Substitutions in a nanobody designed against a Pectinatus DUF2292 protein

The starting design was a 123-residue nanobody (VHH), modelled against a mostly helical surface of a DUF2292 domain-containing protein from Pectinatus. All structures and binding effects described here were computed, not measured. Residues are numbered sequentially along each chain.

Target: MVNGKNAAALSKINSSAMKIIKKLLREVFHGEITLIVQNSCLIQVERNEKIRLADIAKYDQYAAKAALIDYAPVCRKIQQEFSDLEYGNIVVIIKSGRVVQVERTEKHRFQGFTGMDGEGI

Starting design: QVQLVESGGGLVQAGGSLRLSCAASGRTFSINVMGWFRQAPGKERESVAAISWSSGTAHYADSVKGRFTISRDNSKNTVYLQMNSLKPEDTAVYYCAAFARSGDIYNVDSEYWGQGTQVTVSS

Folding the sequences together gives this model.
């Protein structure tokens, strides 16, 4: 049974925001890209890079290699994790220029109800 | 905005050679990588080769290693693809692409593509 809240909450990351995410995927060699979601909207993108001094010589050669990478699978995974996320984060973890993990943190708010969410479950 | 113009495509027999050129114009100061991609009829576009603008470091798809060489001329804002030992499987429209790095994170146009040049390798 499709939960009406899930069906009503399905959403897409707009194309401009997805372009920013793809730009960061190409640029981050070690670190994380965090997508902050509130009210089913992507409201903030955070970039956390770790620059390992032993790897400095690799950064230039990585940029050319990253241009050959097809990020479509990663972008599809990000969109899947976003589509029914009302509040929370999506974290893309990057090691040596490769996405190694996509994590989703879902936040459940506890607030008084006035009948806004009166359907089952 | 960056404009890319490819040239050098054509018809060649298997085993032959072609050299593709791609000239970049416009706001080229932000380009950090240029590359070549190709698309055969009925297939998805695939990467061929890319080169770092600043260092000249190059990377190649496995299918073209040893046969193709990417190079650049920074004074002319031009990238080249020397294609040797051509095979019928190399037949495709070849696209030049440029990838920009910019301090302006709000510049969402970070990929630029040419119109393509046809390469046909006959057996």

The binder's CDR2, with V33 and framework S47, lay along the target helix bearing D60, Q61, A63, A64, K65 and L68. CDR3 faced a second helix bearing K19, K22, K23, R26 and E27, and its F99 reached both. Each mutant was made from, and compared with, the best design so far, called the parent. Below, substituted residues are the binder's and their contact partners are the target's.

(1) A50→L + F99→I. A50, in CDR2, sat against A64 and L68, and F99 against R26 and A67. The variant showed greatly reduced predicted binding and could not be placed confidently on the target. Leucine may have crowded a tight spot, or isoleucine may have been a poor replacement for the aromatic ring.

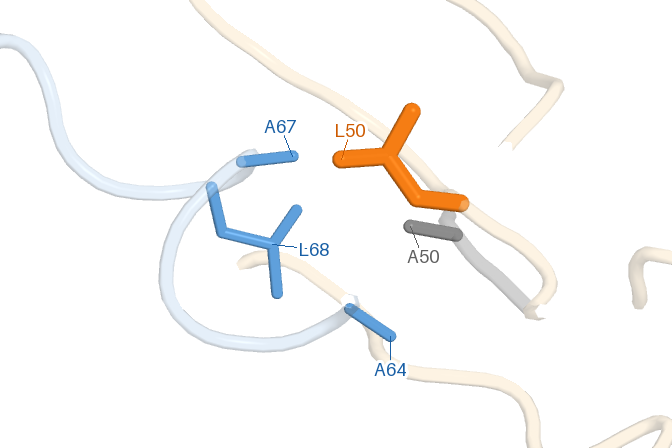
A50→L beside target A64, A67 and L68, with the old side chain gray, the new one orange and target residues blue. Dashes in these pictures mark polar contacts in a single prediction; the text follows the consensus of the predictions, so the two can differ.

(2) V33→S + H59→E + A100→W. V33, in CDR1, touched A63 and A64. H59, in CDR2, hydrogen-bonded to the Q61 backbone and lay against A64 and K65, while A100, in CDR3, grazed E27. The predicted effect was weaker binding. S33 kept only A63, E59 retained the histidine's partners, and W100 added no real contact. Lost nonpolar surface at position 33 may have contributed.

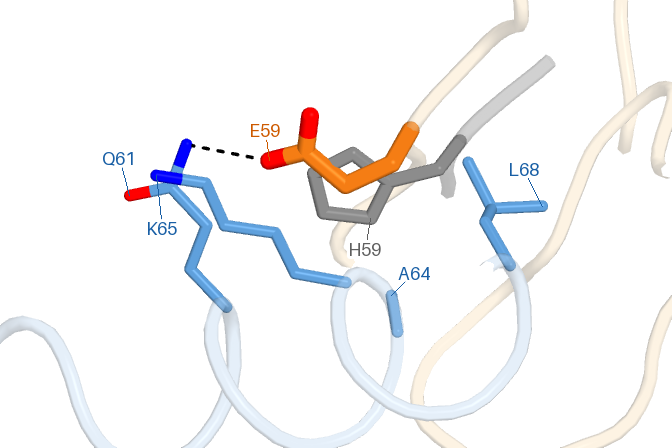
H59→E with target Q61, A64, K65 and L68.

(3) A100→P + V108→T. In CDR3, A100 grazed E27 and V108 rested on K19 and I20. The predicted effect was strongly favorable for binding, and this mutant became the parent. P100 packed against K23, while T108 only brushed K19 and K23. Binder V33 gained A67, and binder F37 and H59 reached L68, although backbone-mediated hydrogen bonds at binder S47, H59 and S102 were lost. Proline may have stiffened the loop in a better-seated shape, but its share cannot be separated from that of threonine.

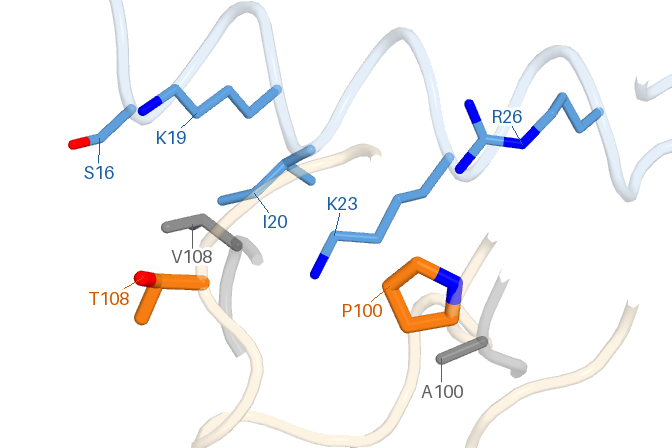
V108→T + A100→P with target K19, I20, K23 and R26.

(4) S55→D + D109→S. S55, in CDR2, hydrogen-bonded to D60, and D109, in CDR3, formed a salt bridge with K19. This form was predicted to grip the target far less tightly. D55 put a negative charge next to D60, and S109 made only glancing contact with K19 and K23. Both the repulsion and the lost charge pair were plausible causes.

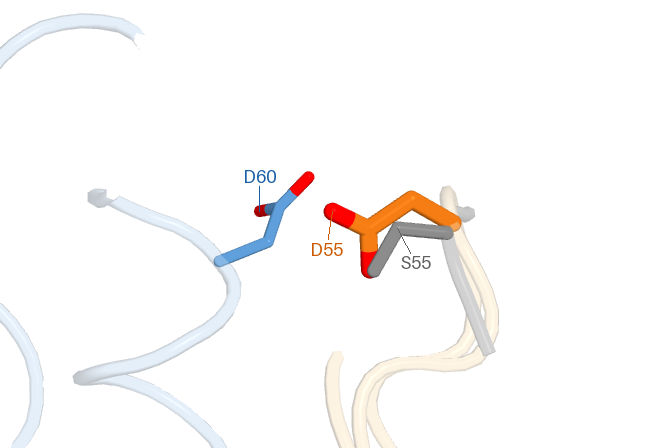
S55→D beside target D60.

(5) S55→G + R101→V. S55 hydrogen-bonded to D60, and R101, in CDR3, lay at the edge of K23 and E27. The variant showed improved predicted binding, and both substitutions were carried forward. G55 bonded to D60 through its backbone, binder T57 gained packing and a backbone hydrogen bond there, and V101 remained peripheral. Glycine may have let the CDR2 turn settle closer to D60.

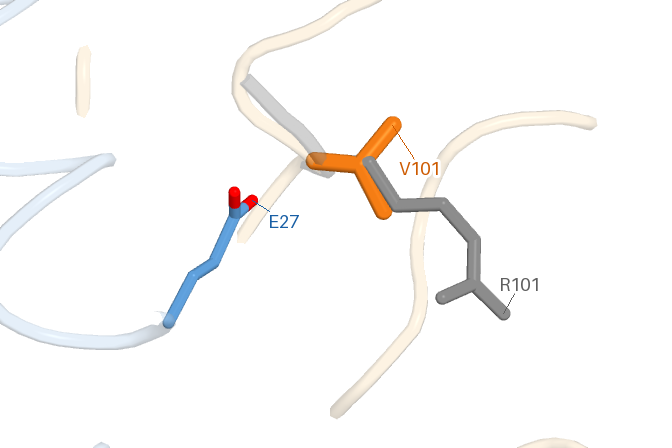
R101→V near target E27.

(6) N32→P + S52→V + W53→L. N32, in CDR1, skimmed A63. In CDR2, S52 hydrogen-bonded to D60 and W53 had no lasting contact. The predicted effect was stronger binding, and this mutant became the parent. V52 packed against D60, A63 and A64, while binder V33 lost its contacts with A63, A64 and A67. Neither P32 nor L53 engaged the target steadily. Valine probably suited the small, nonpolar alanines, though indirect effects of the other substitutions were possible.

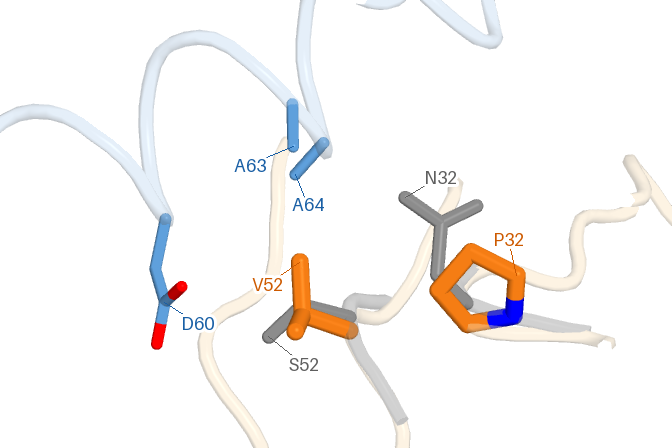
S52→V + N32→P with target D60, A63 and A64.

(7) S102→P + N107→S. In CDR3, S102 touched L24 and hydrogen-bonded to E27 and R47, the E27 contact also involving the backbone. N107 made a backbone hydrogen bond with K23. The predicted effect was strongly unfavorable for binding. P102 merely rested on E27, S107 hardly reached K23, and binder S110 lost its hold on K19 and R26. Proline has no amide hydrogen and restricts the backbone, so it may have disturbed the loop's bonding.

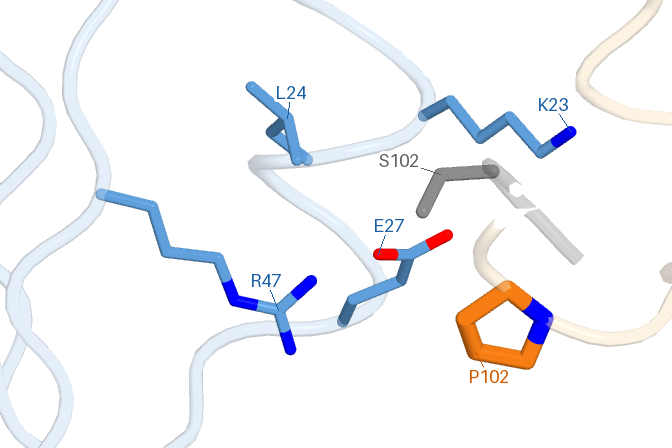
S102→P with target K23, L24, E27 and R47.

(8) V101→I + S102→V. V101 was marginal to K23 and E27, and S102 engaged L24, E27 and R47. This form was predicted to grip the target about as tightly as the parent, which was retained. I101 stayed marginal. V102 lost the side-chain hydrogen bonds but kept the backbone bond to E27 and packed against K23, L24 and E27. Set beside mutant 7, this suggested that the backbone mattered more here than the hydroxyl.

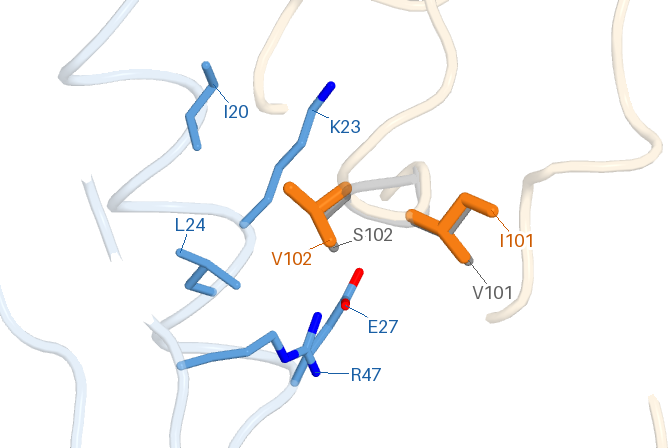
S102→V + V101→I with target K23, L24, E27 and R47.

(9) T108→Y + E111→A. In CDR3, T108 brushed K19 and K23, and E111 formed a salt bridge with R26. The variant showed greatly reduced predicted binding, with no reliable docked arrangement. Alanine could not pair with arginine, and tyrosine may also have been too bulky.

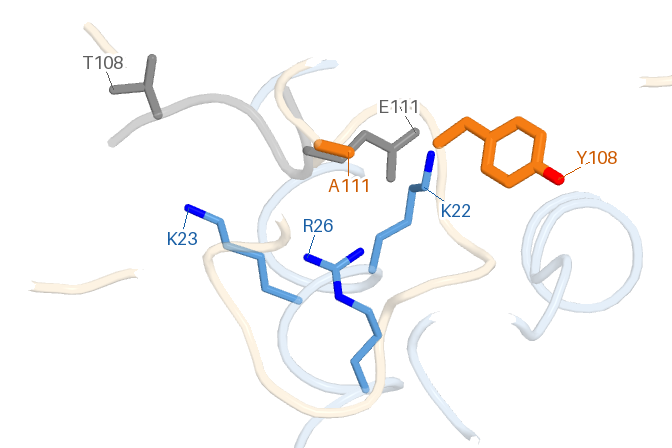
T108→Y + E111→A laid onto the parent's pose, with target K22, K23 and R26.

(10) F99→A + S110→M. F99 lay against R26 and A67. S110, also in CDR3, touched K19 and K22 and made a backbone hydrogen bond with R26. The expected effect was much weaker binding, and the complex was not confidently modelled. As in mutant 1, the ring spanning the two helices was gone, although methionine may have shared the cost.

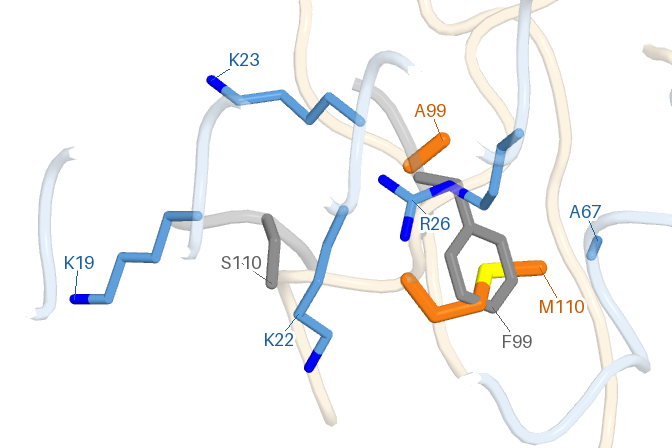
S110→M + F99→A laid onto the parent's pose, with target K19, K22, K23, R26 and A67.

(11) V52→N + S110→Q. V52 covered D60, A63 and A64, and S110 contacted K19, K22 and R26. The predicted effect was strongly unfavorable for binding, and the binder's position became uncertain. A polar amide probably suited the alanine patch poorly, but the contribution of glutamine was unresolved.

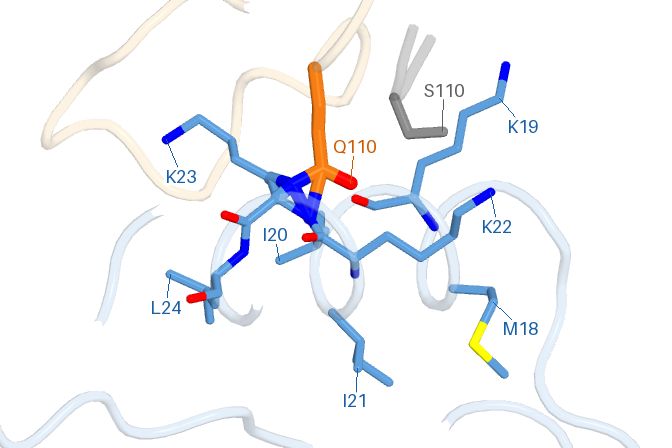
S110→Q with target K19, K22, K23 and their neighbors.

(12) H59→D + D109→Y. H59 hydrogen-bonded to Q61 and lay against A64 and K65, while D109 paired with K19. This form was predicted to grip the target far less tightly. D59 touched A64, K65 and L68 but lost Q61, and Y109 only grazed K19 and K23. Binder F37 left L68, and binder E44 came near the like-charged D70. Loss of the K19 salt bridge, shared with mutant 4, was a likely contributor.

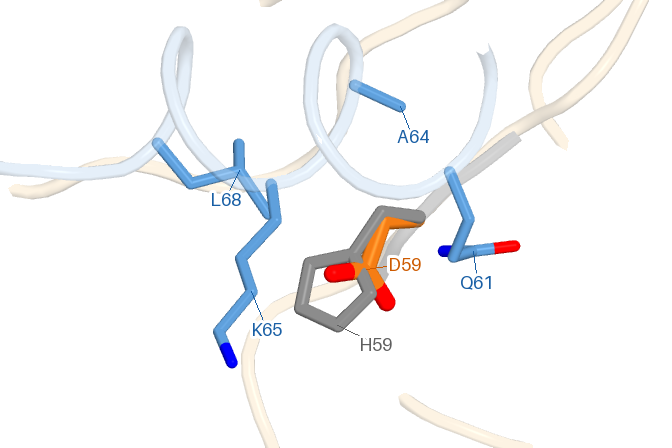
H59→D with target Q61, A64, K65 and L68.

(13) V52→P + A58→Y + V101→A. V52 covered D60, A63 and A64. A58, in CDR2, skimmed Q61 and A64, and V101 skimmed K23 and E27. The variant showed greatly reduced predicted binding. P52 kept only D60, Y58 found no stable partner, and A101 stayed peripheral. Binder H59 lost its bond to Q61, and binder E111 its salt bridge with R26. Proline may have distorted CDR2 and shifted the whole interface.

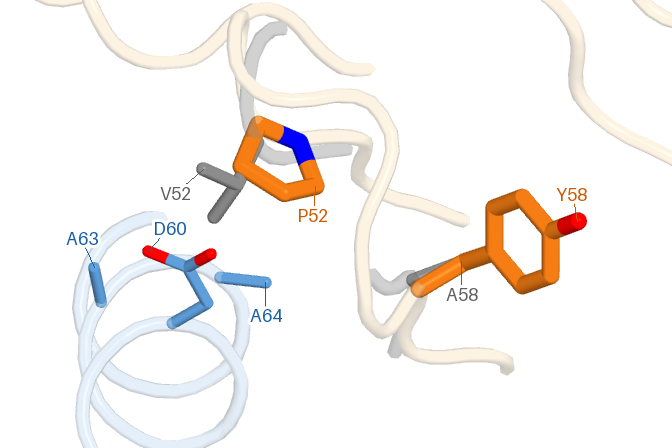
V52→P + A58→Y with target D60, A63 and A64.

(14) V101→T + S110→Y. V101 lay at the edge of K23 and E27, and S110 contacted K19, K22 and R26. The computed effect was weaker binding. T101 hydrogen-bonded to E27, and Y110 spread over K19, K22, K23 and R26 while keeping the backbone bond. However, binder E111 lost its salt bridge with R26, and binder S102 left L24. A large residue could thus fit at position 110, but perhaps at its neighbors' expense.

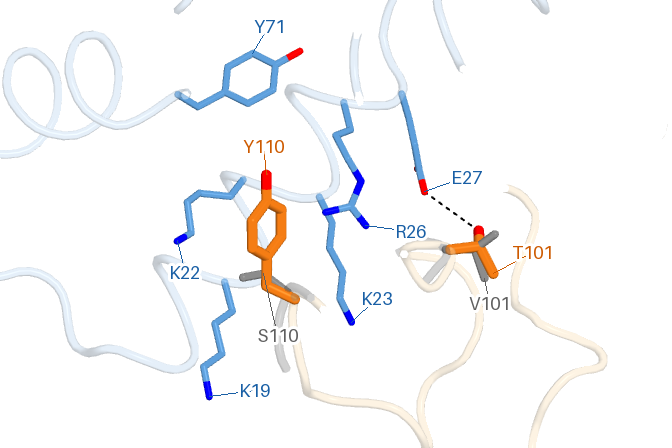
S110→Y + V101→T with target K19, K22, K23, R26 and E27.

(15) A50→F + S110→E. A50 sat against A64 and L68, and S110 against K19 and K22, with its backbone bond to R26. The predicted effect was strongly unfavorable for binding, and no dependable placement emerged. Glutamate might have complemented the nearby basic residues, but any benefit was hidden, possibly because phenylalanine overfilled position 50.

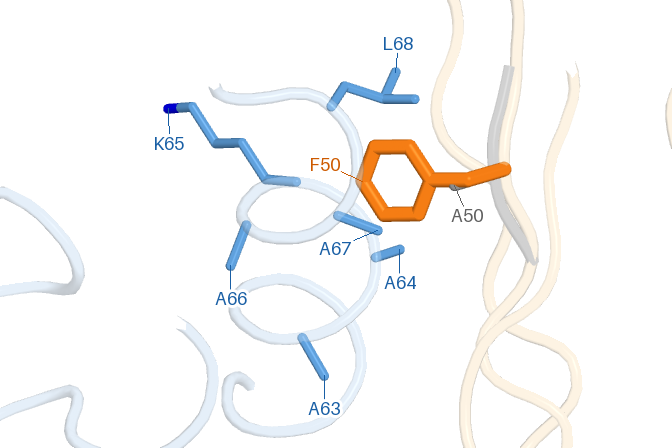
A50→F laid onto the parent's pose, with target A63 through L68.

(16) V52→S + F99→A. V52 packed against D60, A63 and A64, and F99 against R26 and A67. This form was predicted to grip the target far less tightly and could not be docked with confidence. Because earlier designs had docked with serine at position 52, removal of the ring was the likelier main cause.

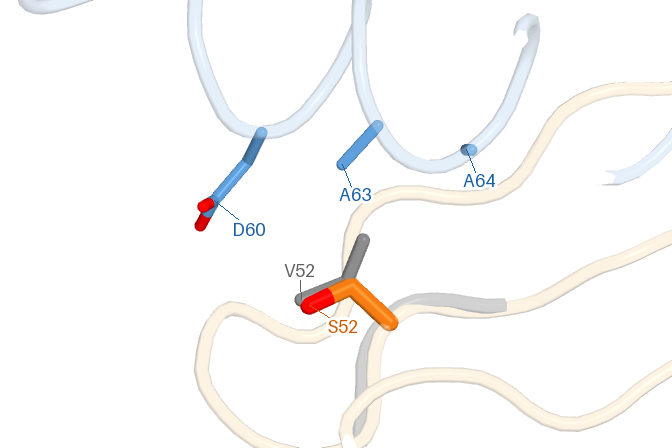
V52→S with target D60, A63 and A64.

(17) A50→F + D109→Q. A50 touched A64 and L68, and D109 paired with K19. The variant showed greatly reduced predicted binding, again without a trustworthy placement. Other mutants lacking D109 had still docked, whereas none with an enlarged residue 50 had, which pointed to crowding on top of the lost charge.

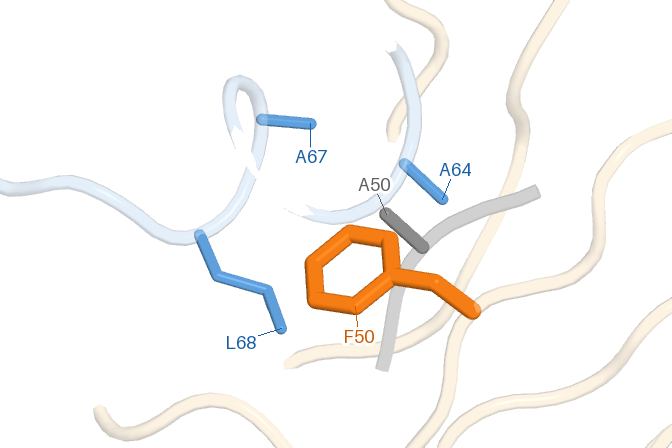
A50→F with target A64, A67 and L68.

The best design overall was mutant 6, which carried N32→P + S52→V + W53→L + S55→G + A100→P + R101→V + V108→T. Its interface was confidently modelled, and its predicted binding was far better than that of the starting design.

Final design: QVQLVESGGGLVQAGGSLRLSCAASGRTFSIPVMGWFRQAPGKERESVAAIVLSGGTAHYADSVKGRFTISRDNSKNTVYLQMNSLKPEDTAVYYCAAFPVSGDIYNTDSEYWGQGTQVTVSS

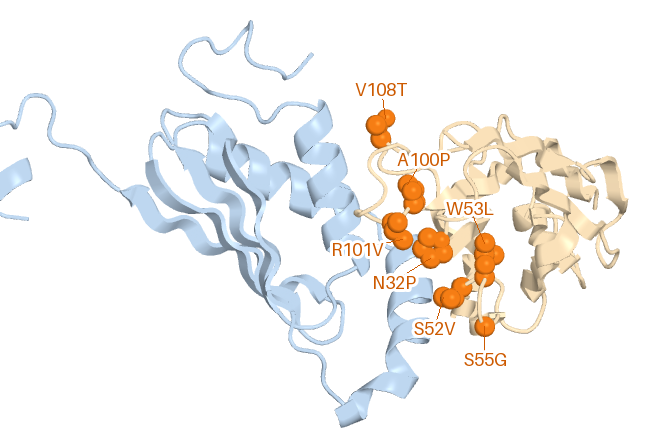
The final complex, with the target pale blue, the binder pale orange and side chains that differ from the start as orange spheres.

Since every mutant combined substitutions, preferences at single positions remain inferences. Against the target's A63, A64, A67 and L68, the predictions favored close nonpolar packing from the binder: alanine at 50, valine at 52, and an aromatic ring at 99 reaching across to R26. Binder F37 and S47 also covered L68, while T57 and H59 engaged Q61. Against the target's basic helix, they favored acidic binder residues at 109 and 111, paired with K19 and R26, together with serine at 110 and backbone hydrogen bonds from 102, 107 and 110. Serine or valine served at 102, and proline at 100 with threonine at 108 accompanied the largest predicted gain. The predictions argued against bulk at binder position 50, an acid at 55 beside the target's D60, proline at 52 or 102, and loss of the F99 ring or either salt bridge.